# An antibody against a DUF1797 protein

A tyrosine, the first of three in a row, lies on an exposed strand at the heart of this site. The target is a DUF1797 domain-containing protein from Eremococcus coleocola, and the binder is an antibody Fv, numbered sequentially along each chain. All structures and binding effects here are computed: plausible guesses rather than measurements.

Target: MSRSALSHIIKRLEIMQLSESDELRRFEVDDQEKCTVRWQAQTGLFILHDLDRDAYYYFDNLDLVAIEIYELLG

Starting design: VH: QVQLVQSGAEVKKPGSSVKVSCRASGGTSSNIAISWVRQAPGQGLEWMGGIDTEDDTTHYAQKFQGRVTITADASTSTAYMELSSLRSEDTAVYYCARQSSIYPSGYYRGAGLLRYWGQGTLVTVSS VL: AIRMTQSPSSVSASVGDRVTITCRASQSISSFLAWYQQKPGKAPKLLIYSASLLESGVPSRFSGSGSGTDFTLTISSLQPEDFATYYCQQYYDEPVTFGPGTKVDIK

Heavy-chain CDR-H3 pairs backbone to backbone with target D54, Y56 and Y58, while light-chain CDR-L2 meets target R38 and Q40. Each mutant is compared with the reference, the best design so far.

## CDR-L2 and the heavy-chain loops

Heavy-chain S29 hydrogen-bonds to the backbone of target D52, and light-chain L53 packs against target D22, R38, Q40 and I47. Is heavy-chain S29G with light-chain L53M an upgrade?

Prediction: No, a downgrade, with no reliable pose. Glycine lacks the hydroxyl and methionine is more flexible than leucine; either could be responsible.

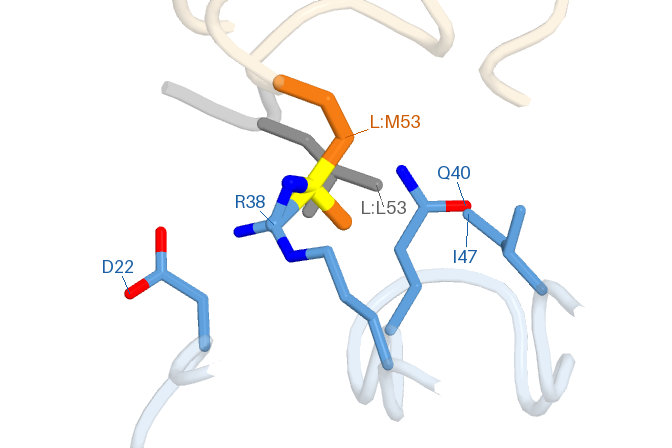
Light-chain L53M beside target D22, R38, Q40 and I47, with the old side chain gray, the new orange and the target blue. Throughout, dashed lines are the polar contacts of just the one model drawn; the description keeps to bonds found in a majority of the models.

Heavy-chain R115 hydrogen-bonds to target Y56. Suppose heavy-chain R115Q were introduced together with light-chain L53I, at the leucine we just met. What would happen to binding?

Prediction: It would probably weaken. The placement is uncertain. Glutamine may fall short of Y56, but the replacements cannot be separated.

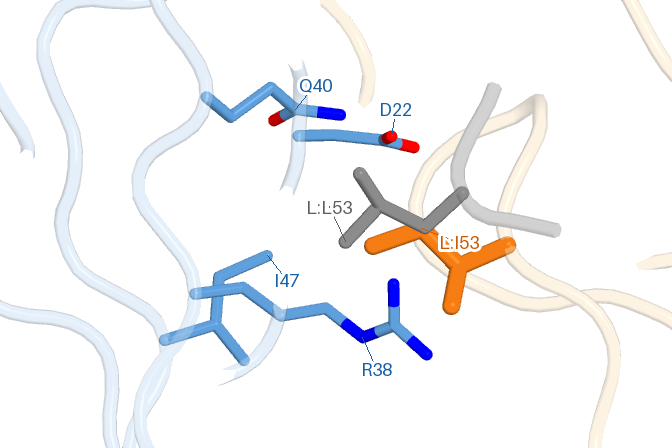
Light-chain L53I beside target D22, R38, Q40 and I47.

Heavy-chain S100 hydrogen-bonds to target D54 and packs against D54 and Y56. Does heavy-chain S100H with R115S, at that same arginine, strengthen, weaken or preserve binding?

Prediction: Weakens, by this estimate, and no clear pose emerges. Histidine may crowd the strand, or serine may fail to reach Y56.

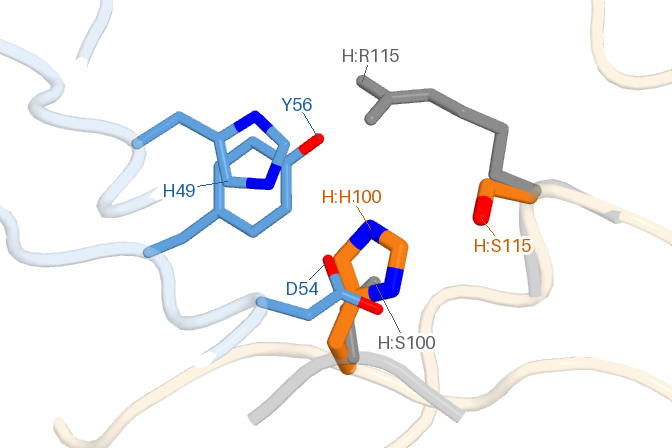
Heavy-chain S100H and R115S, laid onto the earlier pose, with target H49, D54 and Y56.

Heavy-chain Y108, in CDR-H3, has no steady target contact. Can you tell me whether Y108K improves affinity?

Prediction: Yes, modelled affinity improves, and this mutant becomes the reference. Lysine makes no lasting contact either, so contacts do not explain the gain.

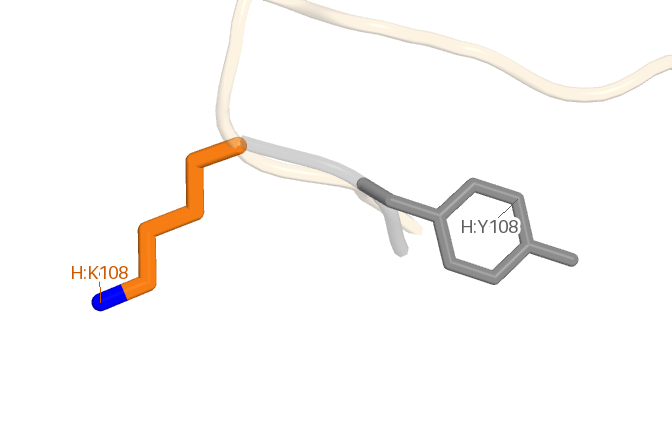
Heavy-chain Y108K, with no target residue close enough to draw.

Return to light-chain L53, lying against target D22, R38, Q40 and I47. With L53P, is the binder better, worse or equivalent?

Prediction: Much worse, with no trustworthy pose. Proline restricts the backbone and may distort the stretch of CDR-L2 facing R38 and Q40.

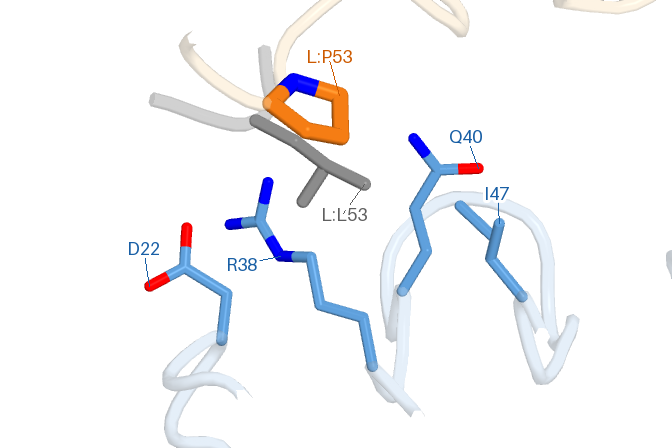
Light-chain L53P beside target D22, R38, Q40 and I47.

## Along the tyrosine strand

Heavy-chain Y103 hydrogen-bonds to target R53, packs against A55 and Y57, and pairs its backbone with Y56 and Y58. How would you rate Y103R?

Prediction: Very harmful, most likely. The antibody finds no convincing position. Arginine presumably loses the ring's packing and brings a positive charge near target R53.

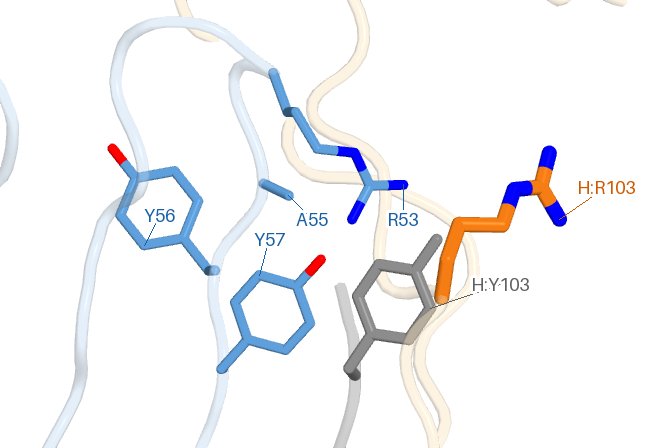
Heavy-chain Y103R, laid onto the earlier pose, with target R53, A55, Y56 and Y57.

Next door, heavy-chain I102 rests against target Y56. Is I102F an upgrade over the reference?

Prediction: No, a downgrade. Phenylalanine packs against target Y58 instead, suggesting that the larger ring does not fit where isoleucine sits.

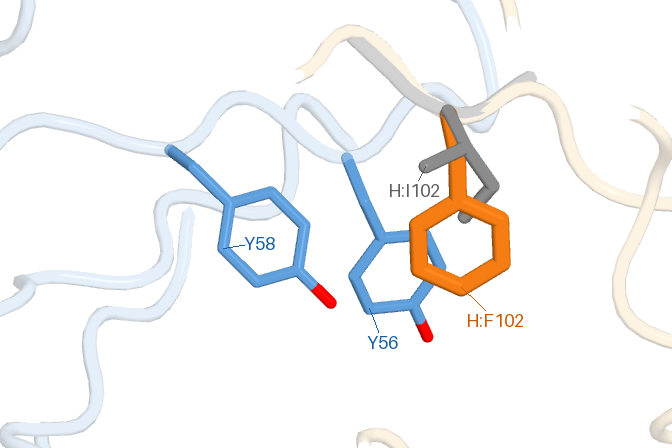
Heavy-chain I102F with target Y56 and Y58.

Light-chain F32, in CDR-L1, leans on target Y58. Suppose we introduce F32V. What happens to binding?

Prediction: It likely improves greatly, and we carry V32 forward. Valine still packs against Y58, which gains a backbone hydrogen bond with heavy-chain G106 and a hydrogen bond with light-chain Y91. Light-chain S31 also bonds to target Q40. The smaller side chain probably lets the surrounding loops settle closer.

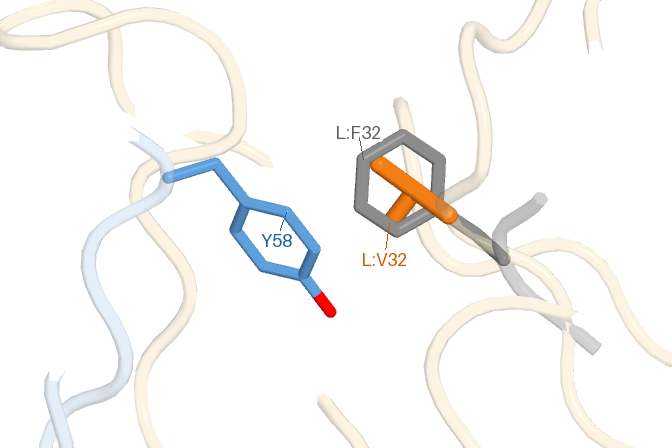
Light-chain F32V with target Y58.

Heavy-chain Y107 makes no consistent target contact in this reference. By your estimate, does Y107R strengthen, weaken or preserve binding?

Prediction: Weakens it sharply. Arginine finds no steady partner, and neighboring G106 loses its backbone bond to target Y58. The tyrosine may help hold the loop in shape.

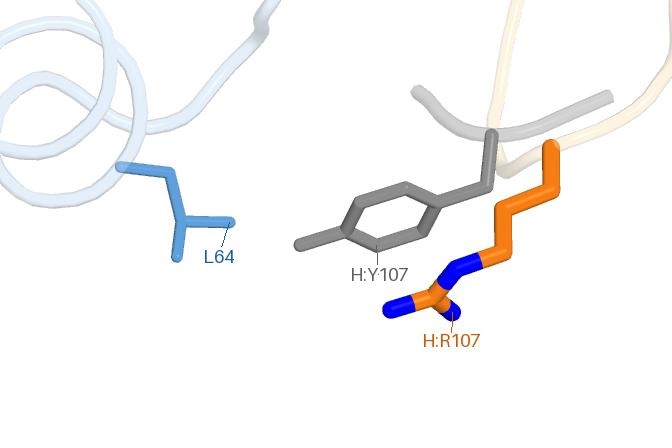
Heavy-chain Y107R with target L64.

Light-chain V32 now packs against target Y58. Would you say V32N improves affinity?

Prediction: No, computed affinity drops steeply. Asparagine only grazes Y58, and light-chain S31 loses its bond to target Q40. Taking phenylalanine, valine and asparagine together, the position seems to favor a side chain both small and nonpolar.

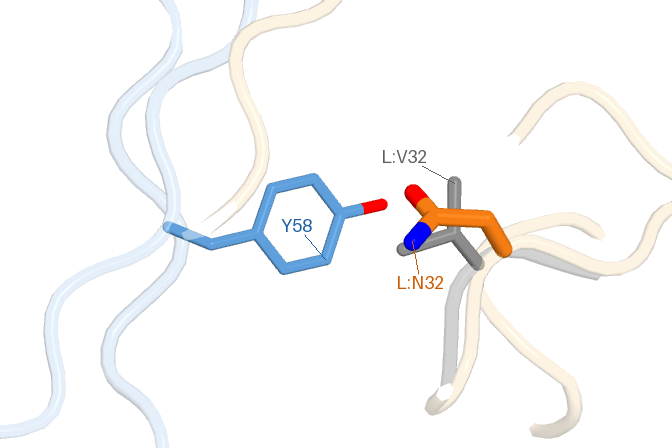
Light-chain V32N with target Y58.

## Around target R38

Light-chain Y49, a framework residue, hydrogen-bonds to target R38. Does Y49F give a better, worse or equivalent binder?

Prediction: A far worse one, with no dependable pose. Only the hydroxyl is removed, so it appears to matter here, whether through R38 or its other surroundings.

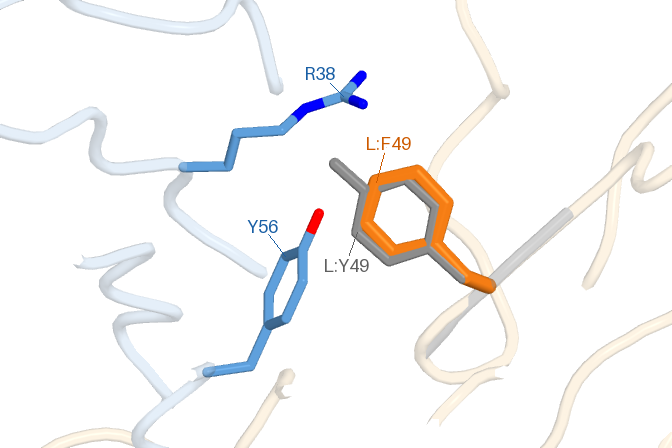
Light-chain Y49F, laid onto the earlier pose, with target R38 and Y56.

Light-chain L54 hydrogen-bonds to target R38 through its backbone. How do you rate L54Y?

Prediction: Neutral, most likely, so leucine stays. Tyrosine keeps the same bond, which presumably depends little on the side chain.

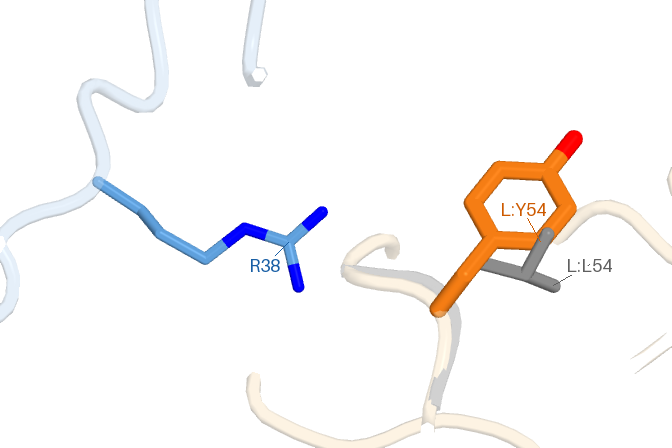
Light-chain L54Y with target R38.

## Near target D52 and D54

Heavy-chain R98 begins with a salt bridge to target D54, but only brushes it in the current reference. Is R98G an upgrade?

Prediction: No, a severe downgrade, and the pose becomes uncertain. So faint a contact hardly explains this. Arginine may support the base of CDR-H3, which glycine would loosen.

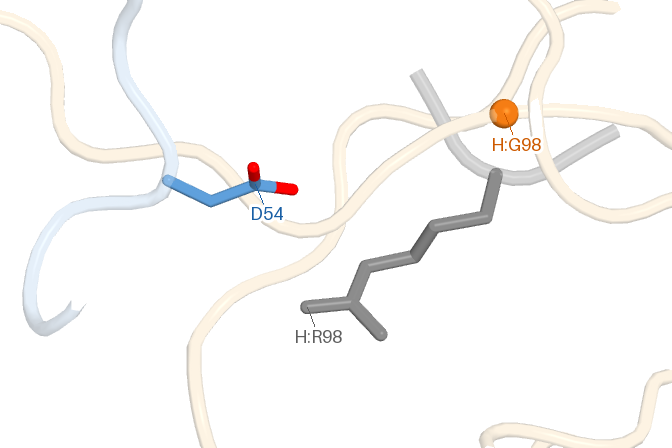
Heavy-chain R98G, laid onto the earlier pose, with target D54.

Heavy-chain S29 still bonds to the backbone of target D52. Suppose we try S29T. What happens to binding?

Prediction: Probably little change, and serine is kept. Threonine loses the bond and just skims target L51, D52 and D54, suggesting that this bond contributes little.

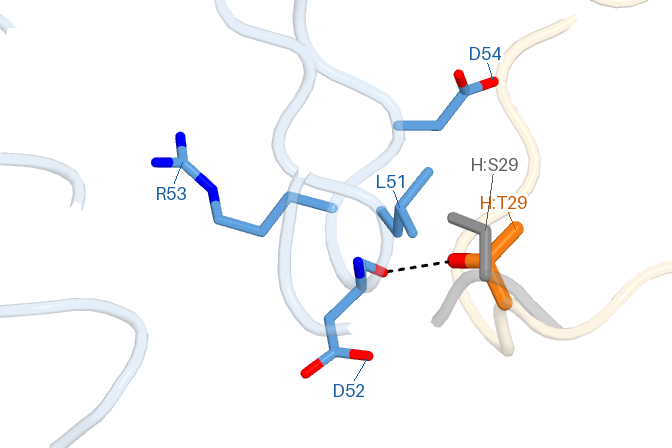
Heavy-chain S29T with target L51, D52, R53 and D54.

## CDR-L2 and CDR-L3

Light-chain L53 now packs against target D22, R38 and I47, while light-chain Y91 hydrogen-bonds to target Y58. Does light-chain L53I with Y91L strengthen, weaken or preserve binding?

Prediction: Strengthens, by this estimate, and both are kept. I53 packs against R38 alone, L91 has no steady target contact, and light-chain Y49 loses its bond to R38. Meanwhile, heavy-chain E54 gains a salt bridge with target R53, so the whole antibody may have shifted slightly. Neither replacement can take the credit alone. L53I also appears in an earlier, poorer mutant, with a different partner and background.

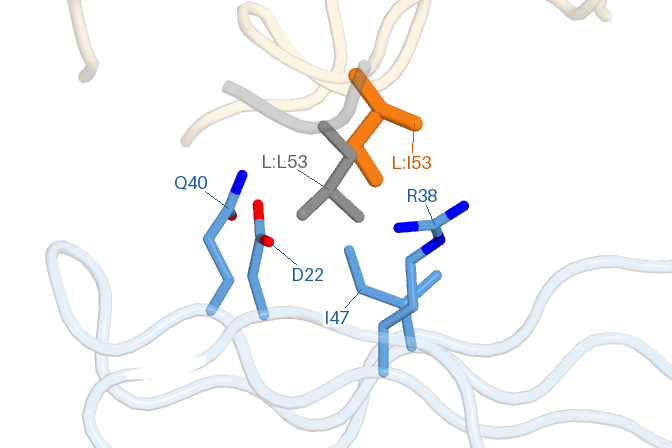
Light-chain L53I beside target D22, R38, Q40 and I47.

## What the target wants

The best design carries heavy-chain Y108K and light-chain F32V, L53I and Y91L. It is predicted to bind far better than the start, with a confidently modelled interface.

Final design: VH: QVQLVQSGAEVKKPGSSVKVSCRASGGTSSNIAISWVRQAPGQGLEWMGGIDTEDDTTHYAQKFQGRVTITADASTSTAYMELSSLRSEDTAVYYCARQSSIYPSGYKRGAGLLRYWGQGTLVTVSS VL: AIRMTQSPSSVSASVGDRVTITCRASQSISSVLAWYQQKPGKAPKLLIYSASILESGVPSRFSGSGSGTDFTLTISSLQPEDFATYYCQQLYDEPVTFGPGTKVDIK

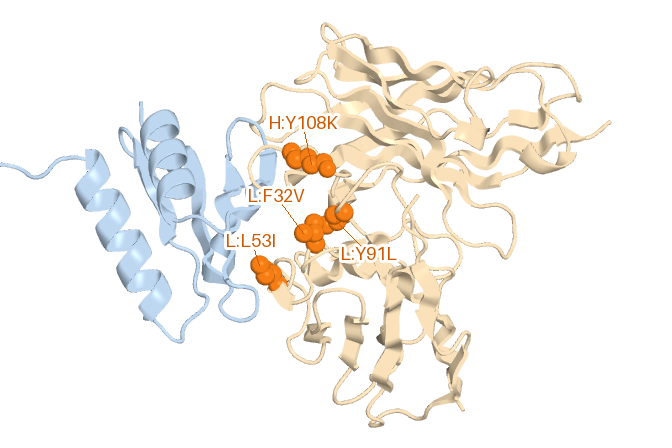
The final complex, target pale blue and binder pale orange, with side chains that differ from the start as orange spheres.

The predictions favor a CDR-H3 that pairs with the target's strand from D54 to Y58 through the backbones of heavy-chain S101, Y103 and G106. They favor isoleucine at heavy-chain 102 against target Y56, and tyrosines at 103 and 107. In the final model, both rings pack against target Y57, and Y107 also meets target F59 and hydrogen-bonds to E68. Heavy-chain S100, R115 and E54 offer polar partners to target D54, Y56 and R53, respectively, though none is tested alone.

On the light chain, they favor small, nonpolar V32 against target Y58, serines at 31, 50 and 52 bonding to target Q40, an aliphatic residue at 53 against target R38, and tyrosine at 49, which ends up against target Y56.

They argue against arginine at heavy-chain 103 or 107, phenylalanine at 102 and glycine at 98, and against asparagine at light-chain 32, phenylalanine at 49 and proline at 53. Sparse contact does not make a position safe to change: heavy-chain R98 and Y107 hardly touch the target when tested, yet replacing either is predicted to cost a great deal.